Nanobody swaps against an anti-sigma factor antagonist

The target is an anti-sigma factor antagonist from Eubacteriales.

Target sequence: MFFCKSFEFILFSRGEKMKISYENSSGSLMIRLIGDVDDNGIIKARQDIDRLLEKERYYEVVFDFSGVSFMDSTGIGMLLGRYKKLEKLSVPMYVTGTNKQVDKVFFTSGIYEIICKLA

Starting nanobody, numbered sequentially along the chain: EVQLVESGGGLVQPGGSLRLSCAASGRTSIIYIMAWFRQAPGQEREFVAGINRSGDRILYADSVRGRFTNSRDNSKNTLYLQMNSLRAEDTAVYYCAATDLGFFLGVEEEDVYDYWGQGTLVTVSS

Backbone model:
Amino acid sequence: MFFCKSFEFILFSRGEKMKISYENSSGSLMIRLIGDVDDNGIIKARQDIDRLLEKERYYEVVFDFSGVSFMDSTGIGMLLGRYKKLEKLSVPMYVTGTNKQVDKVFFTSGIYEIICKLA
Amino acid sequence: EVQLVESGGGLVQPGGSLRLSCAASGRTSIIYIMAWFRQAPGQEREFVAGINRSGDRILYADSVRGRFTNSRDNSKNTLYLQMNSLRAEDTAVYYCAATDLGFFLGVEEEDVYDYWGQGTLVTVSS
């Protein structure tokens, strides 16, 4: 049955659509990013994240990158914009689940100097 | 504690040129990135150009690259935008913005900027 799986895998691997999922565990709001963080999907993801931040009640926000393989400057801008918004509310923001490529980008850009990585 | 004041906007014909200035005052020593954004009627505000403190890193929106030149004079705490070959679609209110983030990333994201001017109107009339 590898042909059907191959077909679906090919369509999925061409998909540049970014999605988010979230879980609010007693005020610890985790936002999981799924897909590559680039120009194509970032606008809708940004809107969805902002809606969550307006709707939910939280004392901290964690961005989970375990579903992210690749990140560019557009994705960094989205993250930094949310950092600035949460900073004004005195709400700490964390990142987790980053792969080696994303870690390298965050390390060399200086993001880890202002945003803590969990685990 | 940082104030930004734009000037130099006005009415210009297509193909013309205009130079905008943004004077920064207050605690200007904390400013690393300065940028220009613009907003046309009925449109979202969009990035135009950004420049780091030393001026060795400059980013332009694709729509203005080759026509606009962004520069700054740190001795006067002033940001400039030289706009050449102006088009009708360049008509907008132009805003100066600044942030204290110490690295040149996320420059096009307006949510990164803490300080904003009131804007100066540029009209390119045909």
């Amino acid at each position: 049955m590898f042909f059907c799986k191959s077909f679906e895998f090919i369509l999925f691997s061409r998909g540049e659509k970014m999605k988010i999922s979230y879980e609010n565990s007693s005020g610890s709001l985790m936002i999981r990013l799924i897909g590559d963080v680039d120009d194509n999907g970032i606008i809708k993801a940004r809107q969805d994240i902002d809606r969550l931040l307006e709707k939910e009640r939280y004392y901290e926000v964690v961005f989970d990158f375990s579903g992210v393989s690749f990140m560019d400057s557009t994705g960094i801008g989205m993250l930094l914009g949310r950092y600035k918004k949460l900073e004004k509310l005195s709400v700490p923001m964390y990142v987790t689940g980053t792969n080696k490529q994303v870690d390298k980008v965050f390390f060399t850009s200086g993001i880890y100097e202002i945003i803590c990585k969990l685990a | 504690e940082v104030q930004l004041v734009e000037s130099g906007g006005g009415l210009v014909q297509p193909g013309g040129s205009l130079r905008l200035s943004c004077a920064a005052s207050g605690r200007t020593s904390i400013i690393y990135i300065m940028a220009w954004f613009r907003q046309a009627p009925g449109q979202e505000r969009e990035f135009v150009a950004g420049i780091n403190r030393s001026g060795d890193r400059i980013l332009y929106a694709d729509s203005v690259r080759g026509r606009f030149t962004n520069s700054r004079d740190n001795s006067k705490n002033t940001l400039y935008l030289q706009m050449n070959s102006l088009r009708a679609e360049d008509t907008a209110v132009y805003y100066c913005a600044a942030t204290d983030l110490g690295f040149f990333l996320g420059v096009e994201e307006e949510d990164v900027y803490d300080y904003w001017g009131q804007g100066t109107l540029v009209t390119v009339s045909s």

All structures and binding outcomes here are computed predictions, not measurements.

Trial 1. The starting nanobody, the initial reference, takes E109→A and D114→I in CDR3. E109 forms salt bridges with target R46 and R82 and lies against target G77, while D114 pairs with target K84 and K88. The modelled interface after these swaps is plausibly less stable, and the reference stays. The variant cannot be placed reliably. Removing acids that face basic residues is the likely cost, though their shares cannot be separated.

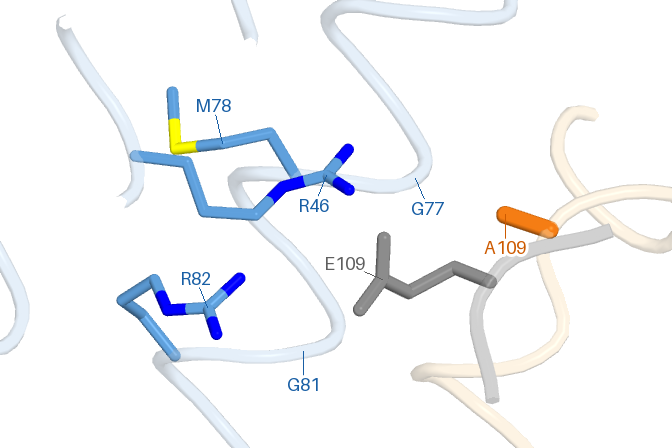
E109→A, with the old side chain in gray, the new one in orange, and target residues including R46, G77 and R82 in blue. Only one of the repeated predictions is pictured each time, with dashes for its possible hydrogen bonds; the text counts only contacts that most of the models share.

Trial 2. F103→L replaces a CDR3 ring that rests on target L80 and G110. Judged against the reference, the variant's predicted hold on the target is far firmer, and it becomes the reference. L103 touches target G110 and I114. A smaller, flexible aliphatic side chain probably fits this nonpolar patch better than a rigid ring.

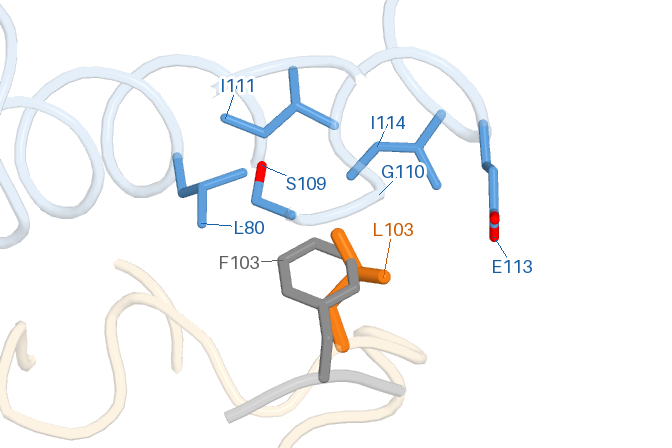
F103→L beside target L80, G110 and I114.

Trial 3. L101→S changes a CDR3 leucine that only grazes target L80, Y83, K84 and I114. For the binder in complex with the target, this is predicted to be a strongly affinity-reducing change, and it is dropped. No dependable pose emerges. Light as its contacts are, leucine may cover nonpolar surface that a small, polar serine cannot.

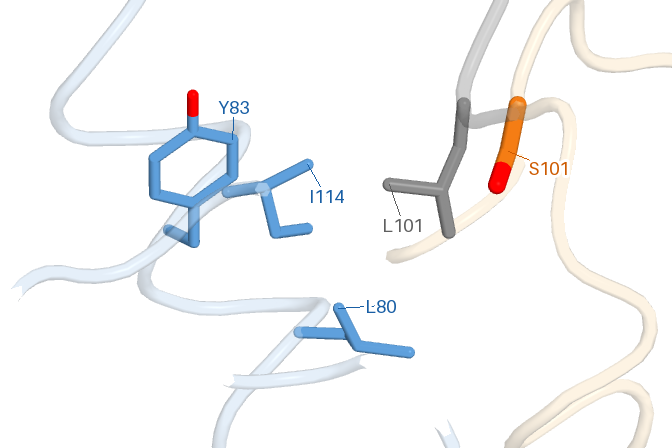
L101→S beside target L80, Y83 and I114.

Trial 4. Y32→E in CDR1 comes with L105→S in CDR3. Y32 has no lasting contact with the target, whereas L105 lies against target I76, L80, S109 and I111. Carrying both swaps, the nanobody is predicted to be a stronger binder than the reference, and replaces it. S105 touches target S109 and hydrogen-bonds to its backbone, and binder V112 gains contact with target K84. E32 makes no steady contact. The new hydrogen bond may make up for the lost nonpolar contacts, but neither swap is tested alone.

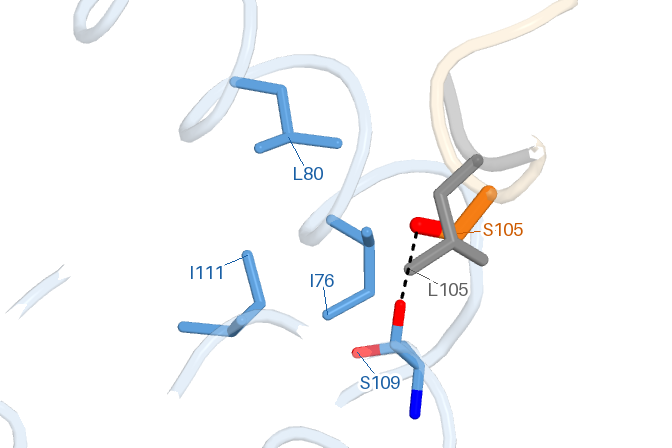
L105→S beside target I76, L80, S109 and I111.

Trial 5. E109→L and V112→W both fall in CDR3. E109 pairs with target R46 and R82 and touches G77, and V112 sits against target L80 and K84. The modelled interface after these swaps is plausibly much less stable, so neither is kept. L109 touches target G77 and L80, W112 meets target L80, Y83 and K84, and binder L101 gains contact with target K84. The added packing apparently fails to repay the lost salt bridges, and tryptophan's bulk may carry its own cost.

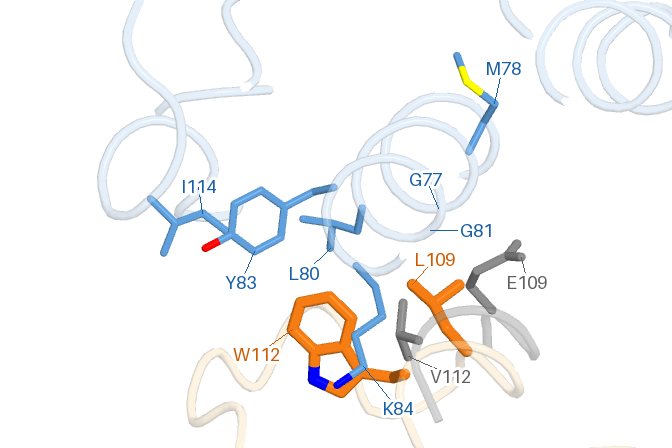
E109→L and V112→W beside target G77, L80, Y83 and K84.

Trial 6. CDR3 takes S105→I, G106→F and V112→D. S105 hydrogen-bonds to the backbone of target S109, G106 brushes target L80, and V112 contacts target L80 and K84. Judged against the reference, the variant's computed hold is far looser, and it is set aside. Its placement is uncertain. A ring may not fit where glycine sits, or aspartate may be costly to bury against target L80, but no swap is isolated.

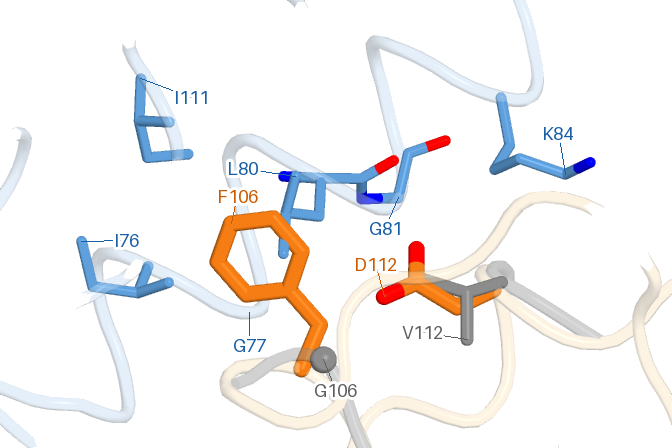
V112→D and G106→F, laid onto the reference pose, beside target I76, G77, L80 and K84.

Trial 7. CDR3 takes L103→I, E109→D and E110→P. L103 touches target G110 and I114, E109 bridges to target R46 and R82, and E110 has no steady partner. In the modelled complex the combination is an affinity-enhancing change, and it becomes the reference. I103 nestles among target L80, S109, G110, I111 and I114. D109 keeps target R46 and G77, loses R82 and hydrogen-bonds to the M78 backbone, while P110 has no steady contact. Binder L101 settles against target Y83 and K84, and binder S105 leaves target S109 for I76. Binder D100 no longer sits near the like charge of target E87. Closer nonpolar packing along the loop may explain the gain, which belongs to the swaps jointly.

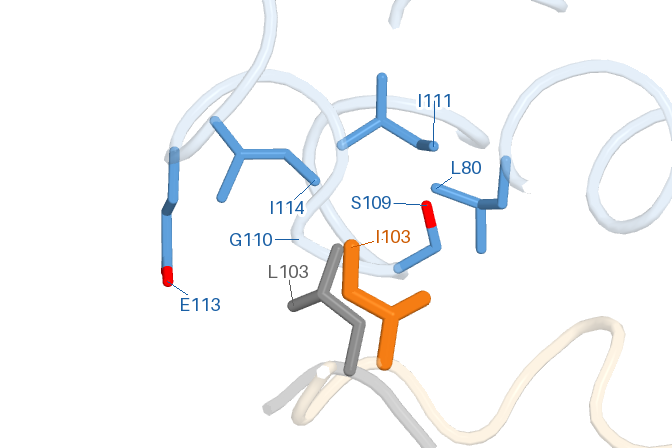
L103→I beside target L80, S109, G110, I111 and I114.

Trial 8. I103→L comes with E108→P and D114→S, all in CDR3. I103 contacts target L80, S109, G110, I111 and I114, E108 skims target S73, and D114 pairs with target K84 and K88. Carrying these swaps, the nanobody is expected to be a much weaker binder than the reference, which stays. The model finds no reliable arrangement. Leucine at 103 is tolerated in earlier references, so suspicion falls more on the lost salt bridges or on proline constraining the loop.

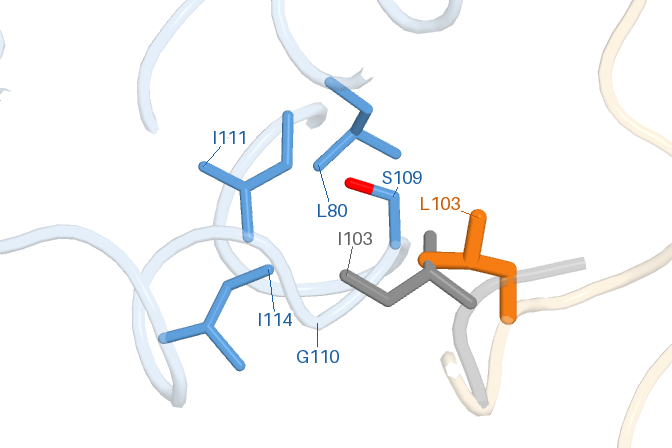
I103→L beside target L80, G110, I111 and I114.

Trial 9. I103→F alone changes the residue lying among target L80, S109, G110, I111 and I114. The predicted interface after this swap is plausibly less stable, and isoleucine stays. F103 keeps target L80, S109 and G110 but loses I111 and I114. Binder L101 loses target Y83, although binder D114 gains packing against target K84. As in trial 2, the ring seems to fit this patch less well than a branched aliphatic side chain.

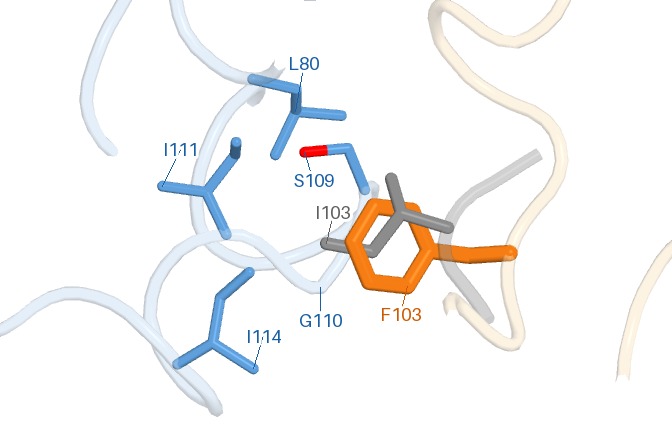
I103→F beside target L80, S109, G110, I111 and I114.

Trial 10. L101→Y replaces the leucine resting on target L80, Y83 and K84. Judged against the reference, the variant's predicted hold is far looser, and the swap is discarded. There is no trustworthy pose to inspect. Since serine also fares badly here, the site probably needs a nonpolar side chain of about leucine's size.

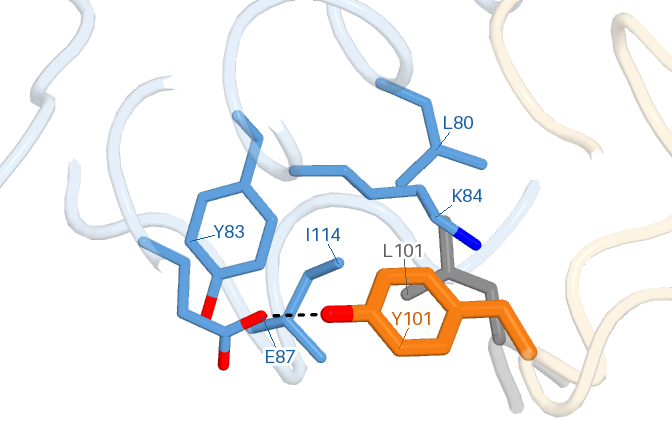
L101→Y beside target L80, Y83, K84 and E87.

Trial 11. G106→R changes a glycine in faint contact with target S73, I76 and G77. For the binder in complex with the target, this is computed to be a sharply affinity-reducing change, and glycine stays. The variant has no well-defined placement. Together with the phenylalanine variant of trial 6, it suggests that there is little room beside this target helix, or that the loop needs glycine's flexibility.

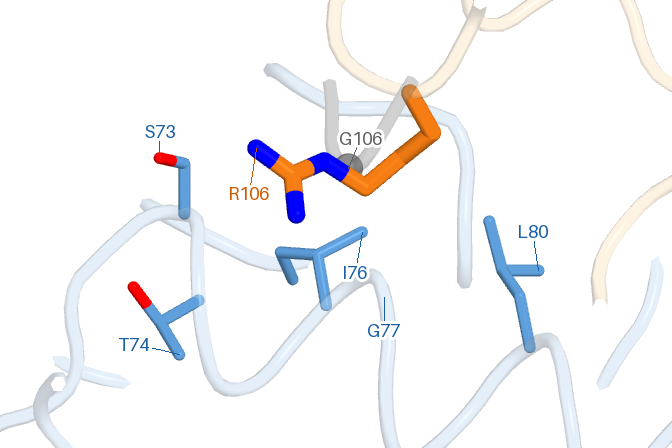
G106→R beside target S73, I76 and G77.

Trial 12. I103→F is paired with D109→S. I103 fills the patch around target L80, I111 and I114, while D109 pairs with target R46, touches G77 and bonds to the M78 backbone. Carrying both, the nanobody is predicted to be a far weaker binder, and the reference is unchanged. F103 loses target I111, binder S109 retains only target G77, and binder L101 loses target Y83. The drop exceeds that for I103→F alone, which suggests that the aspartate's salt bridge and hydrogen bond matter.

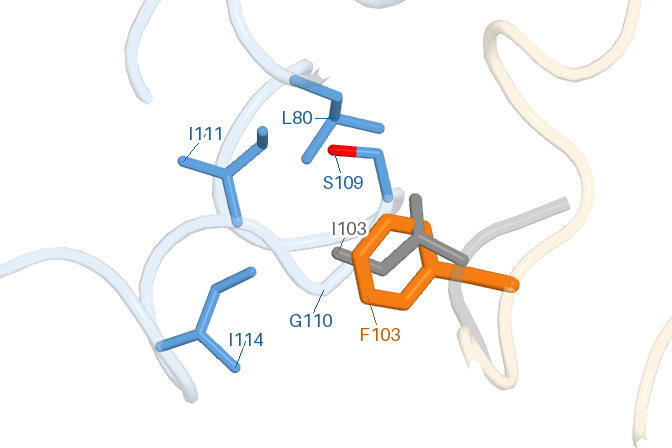
I103→F beside target L80, G110, I111 and I114.

Trial 13. G102→K alters a CDR3 glycine with no persistent target contact. The modelled interface after this swap is plausibly more stable, and the variant becomes the reference. K102 has no steady partner either, so the contacts do not explain the gain. An effect on loop shape or overall charge is possible.

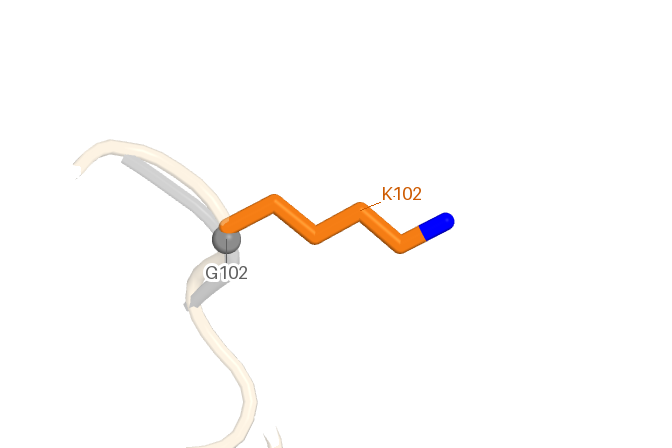
G102→K, with no target residue near enough to be drawn.

Trial 14. CDR3 takes D100→M and V112→Y. D100 forms a salt bridge with target K84, and V112 lies against target G77 and L80. Judged against the reference, the variant's expected hold is much looser, and neither swap is kept. No clear binding pose is found. The lost charge pair, a ring crowding the target helix, or both could be responsible.

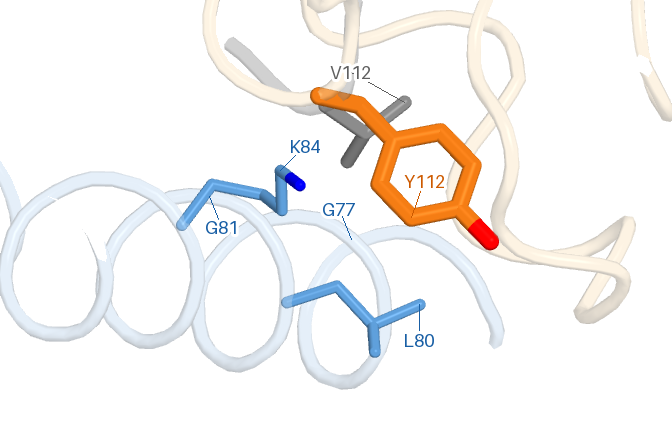
V112→Y beside target G77, L80, G81 and K84.

Trial 15. I103→S replaces the isoleucine that touches target L80, S109, G110, I111 and I114. In the modelled complex this is a strongly affinity-reducing change, and it is dropped. S103 hydrogen-bonds to the backbone of target S109 but keeps none of the packing, and binder E108 loses a hydrogen bond to target S73. The new polar bond appears to be a poor exchange for covering the nonpolar patch.

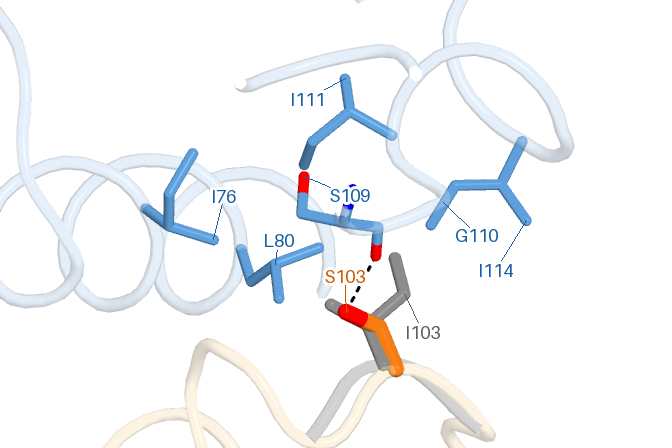
I103→S beside target L80, S109, I111 and I114.

Trial 16. I103→Q, E108→S and V112→H come together. I103 occupies the patch around target L80, I111 and I114, E108 hydrogen-bonds to target S73, and V112 contacts target G77 and L80. Carrying these swaps, the nanobody is predicted to bind far more weakly than the reference, which stays. Q103 touches only target L80 and G110, bonding to the latter's backbone. S108 has no steady partner, H112 keeps just target L80, and binder L101 slips off that residue. Polar side chains at nonpolar sites and the lost bond to target S73 may all contribute.

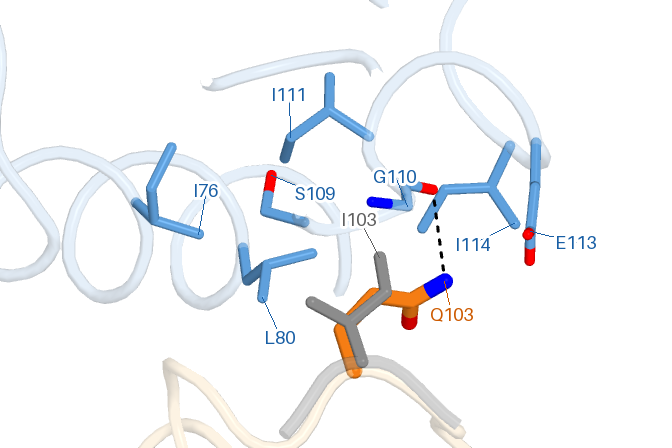
I103→Q beside target L80, G110, I111 and I114.

Trial 17. CDR3 takes L101→Y, D111→T and V112→I. L101 rests on target L80, Y83 and K84, D111 pairs with target R82 near the like charge of target D50, and V112 touches target G77 and L80. The computed interface after these swaps is plausibly much less stable, and none is kept. The pose is unresolved. L101→Y is very costly alone in trial 10 and could account for this result, so little can be inferred about the other swaps.

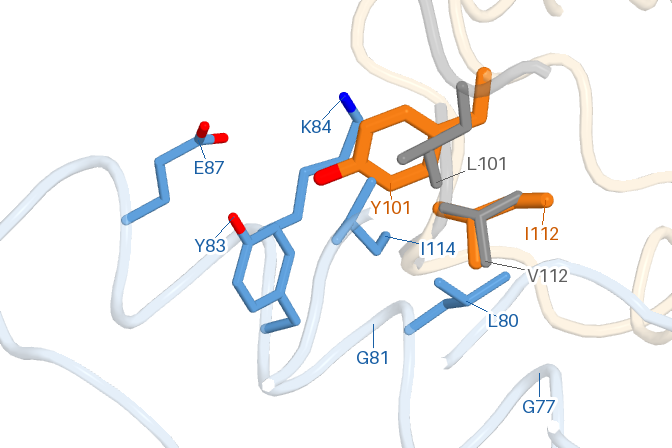
L101→Y and V112→I beside target G77, L80, Y83 and K84.

Trial 18. D109→N comes with D111→I. D109 engages target R46, G77 and the M78 backbone, and D111 bridges to target R82 close to target D50. Judged against the reference, the variant's predicted hold is far looser, and the reference stays. The model cannot position it with confidence. Losing both acids probably leaves the target arginines without partners, outweighing any relief from repulsion by target D50.

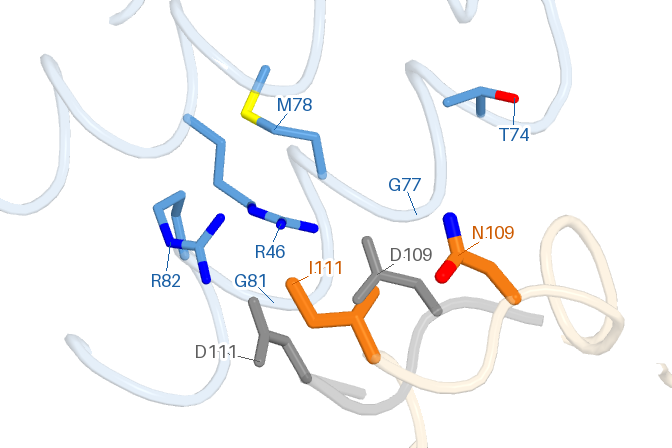
D111→I and D109→N beside target R46, G77, M78 and R82.

The best design overall is the reference from trial 13, which differs from the start by Y32→E, G102→K, F103→I, L105→S, E109→D and E110→P. It is predicted to bind far better than the starting nanobody, and its interface is modelled with confidence.

Final sequence: EVQLVESGGGLVQPGGSLRLSCAASGRTSIIEIMAWFRQAPGQEREFVAGINRSGDRILYADSVRGRFTNSRDNSKNTLYLQMNSLRAEDTAVYYCAATDLKIFSGVEDPDVYDYWGQGTLVTVSS

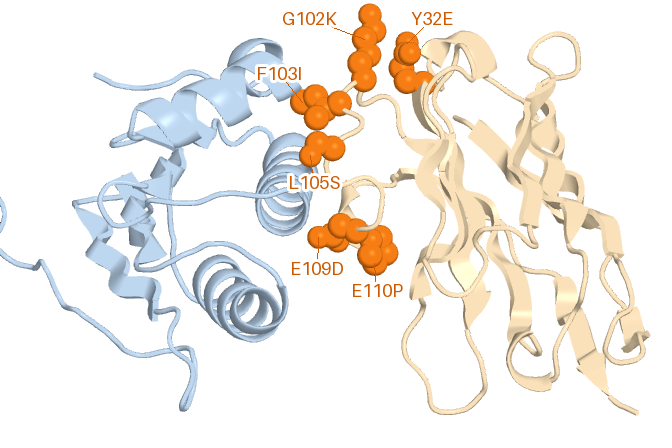
The whole final complex, with the target in pale blue, the binder in pale orange and the side chains that differ from the start as orange spheres.

Against this target, the predictions favor a CDR3 that combines medium-sized aliphatic side chains with well-placed acids. Binder position 103 has the clearest preference: isoleucine or leucine does better than phenylalanine on the patch around target L80, G110, I111 and I114, and serine does far worse than isoleucine. Binder 101 favors leucine over serine or tyrosine against target L80, Y83 and K84. Valine at binder 112 appears to suit target G77 and L80, though it is only ever replaced alongside other swaps. Glycine is favored at binder 106, and serine is sufficient at 105.

The favored acids are binder D109 facing target R46, binder D111 facing target R82, and binder D100 and D114 facing target K84, with binder E108 hydrogen-bonding to target S73. Every variant that removes the charge at one of these positions fares worse, although each carries several swaps. The predictions argue against neutralizing these acids, putting polar or aromatic side chains at binder 101 or 103, and adding bulk at binder 106 or 112.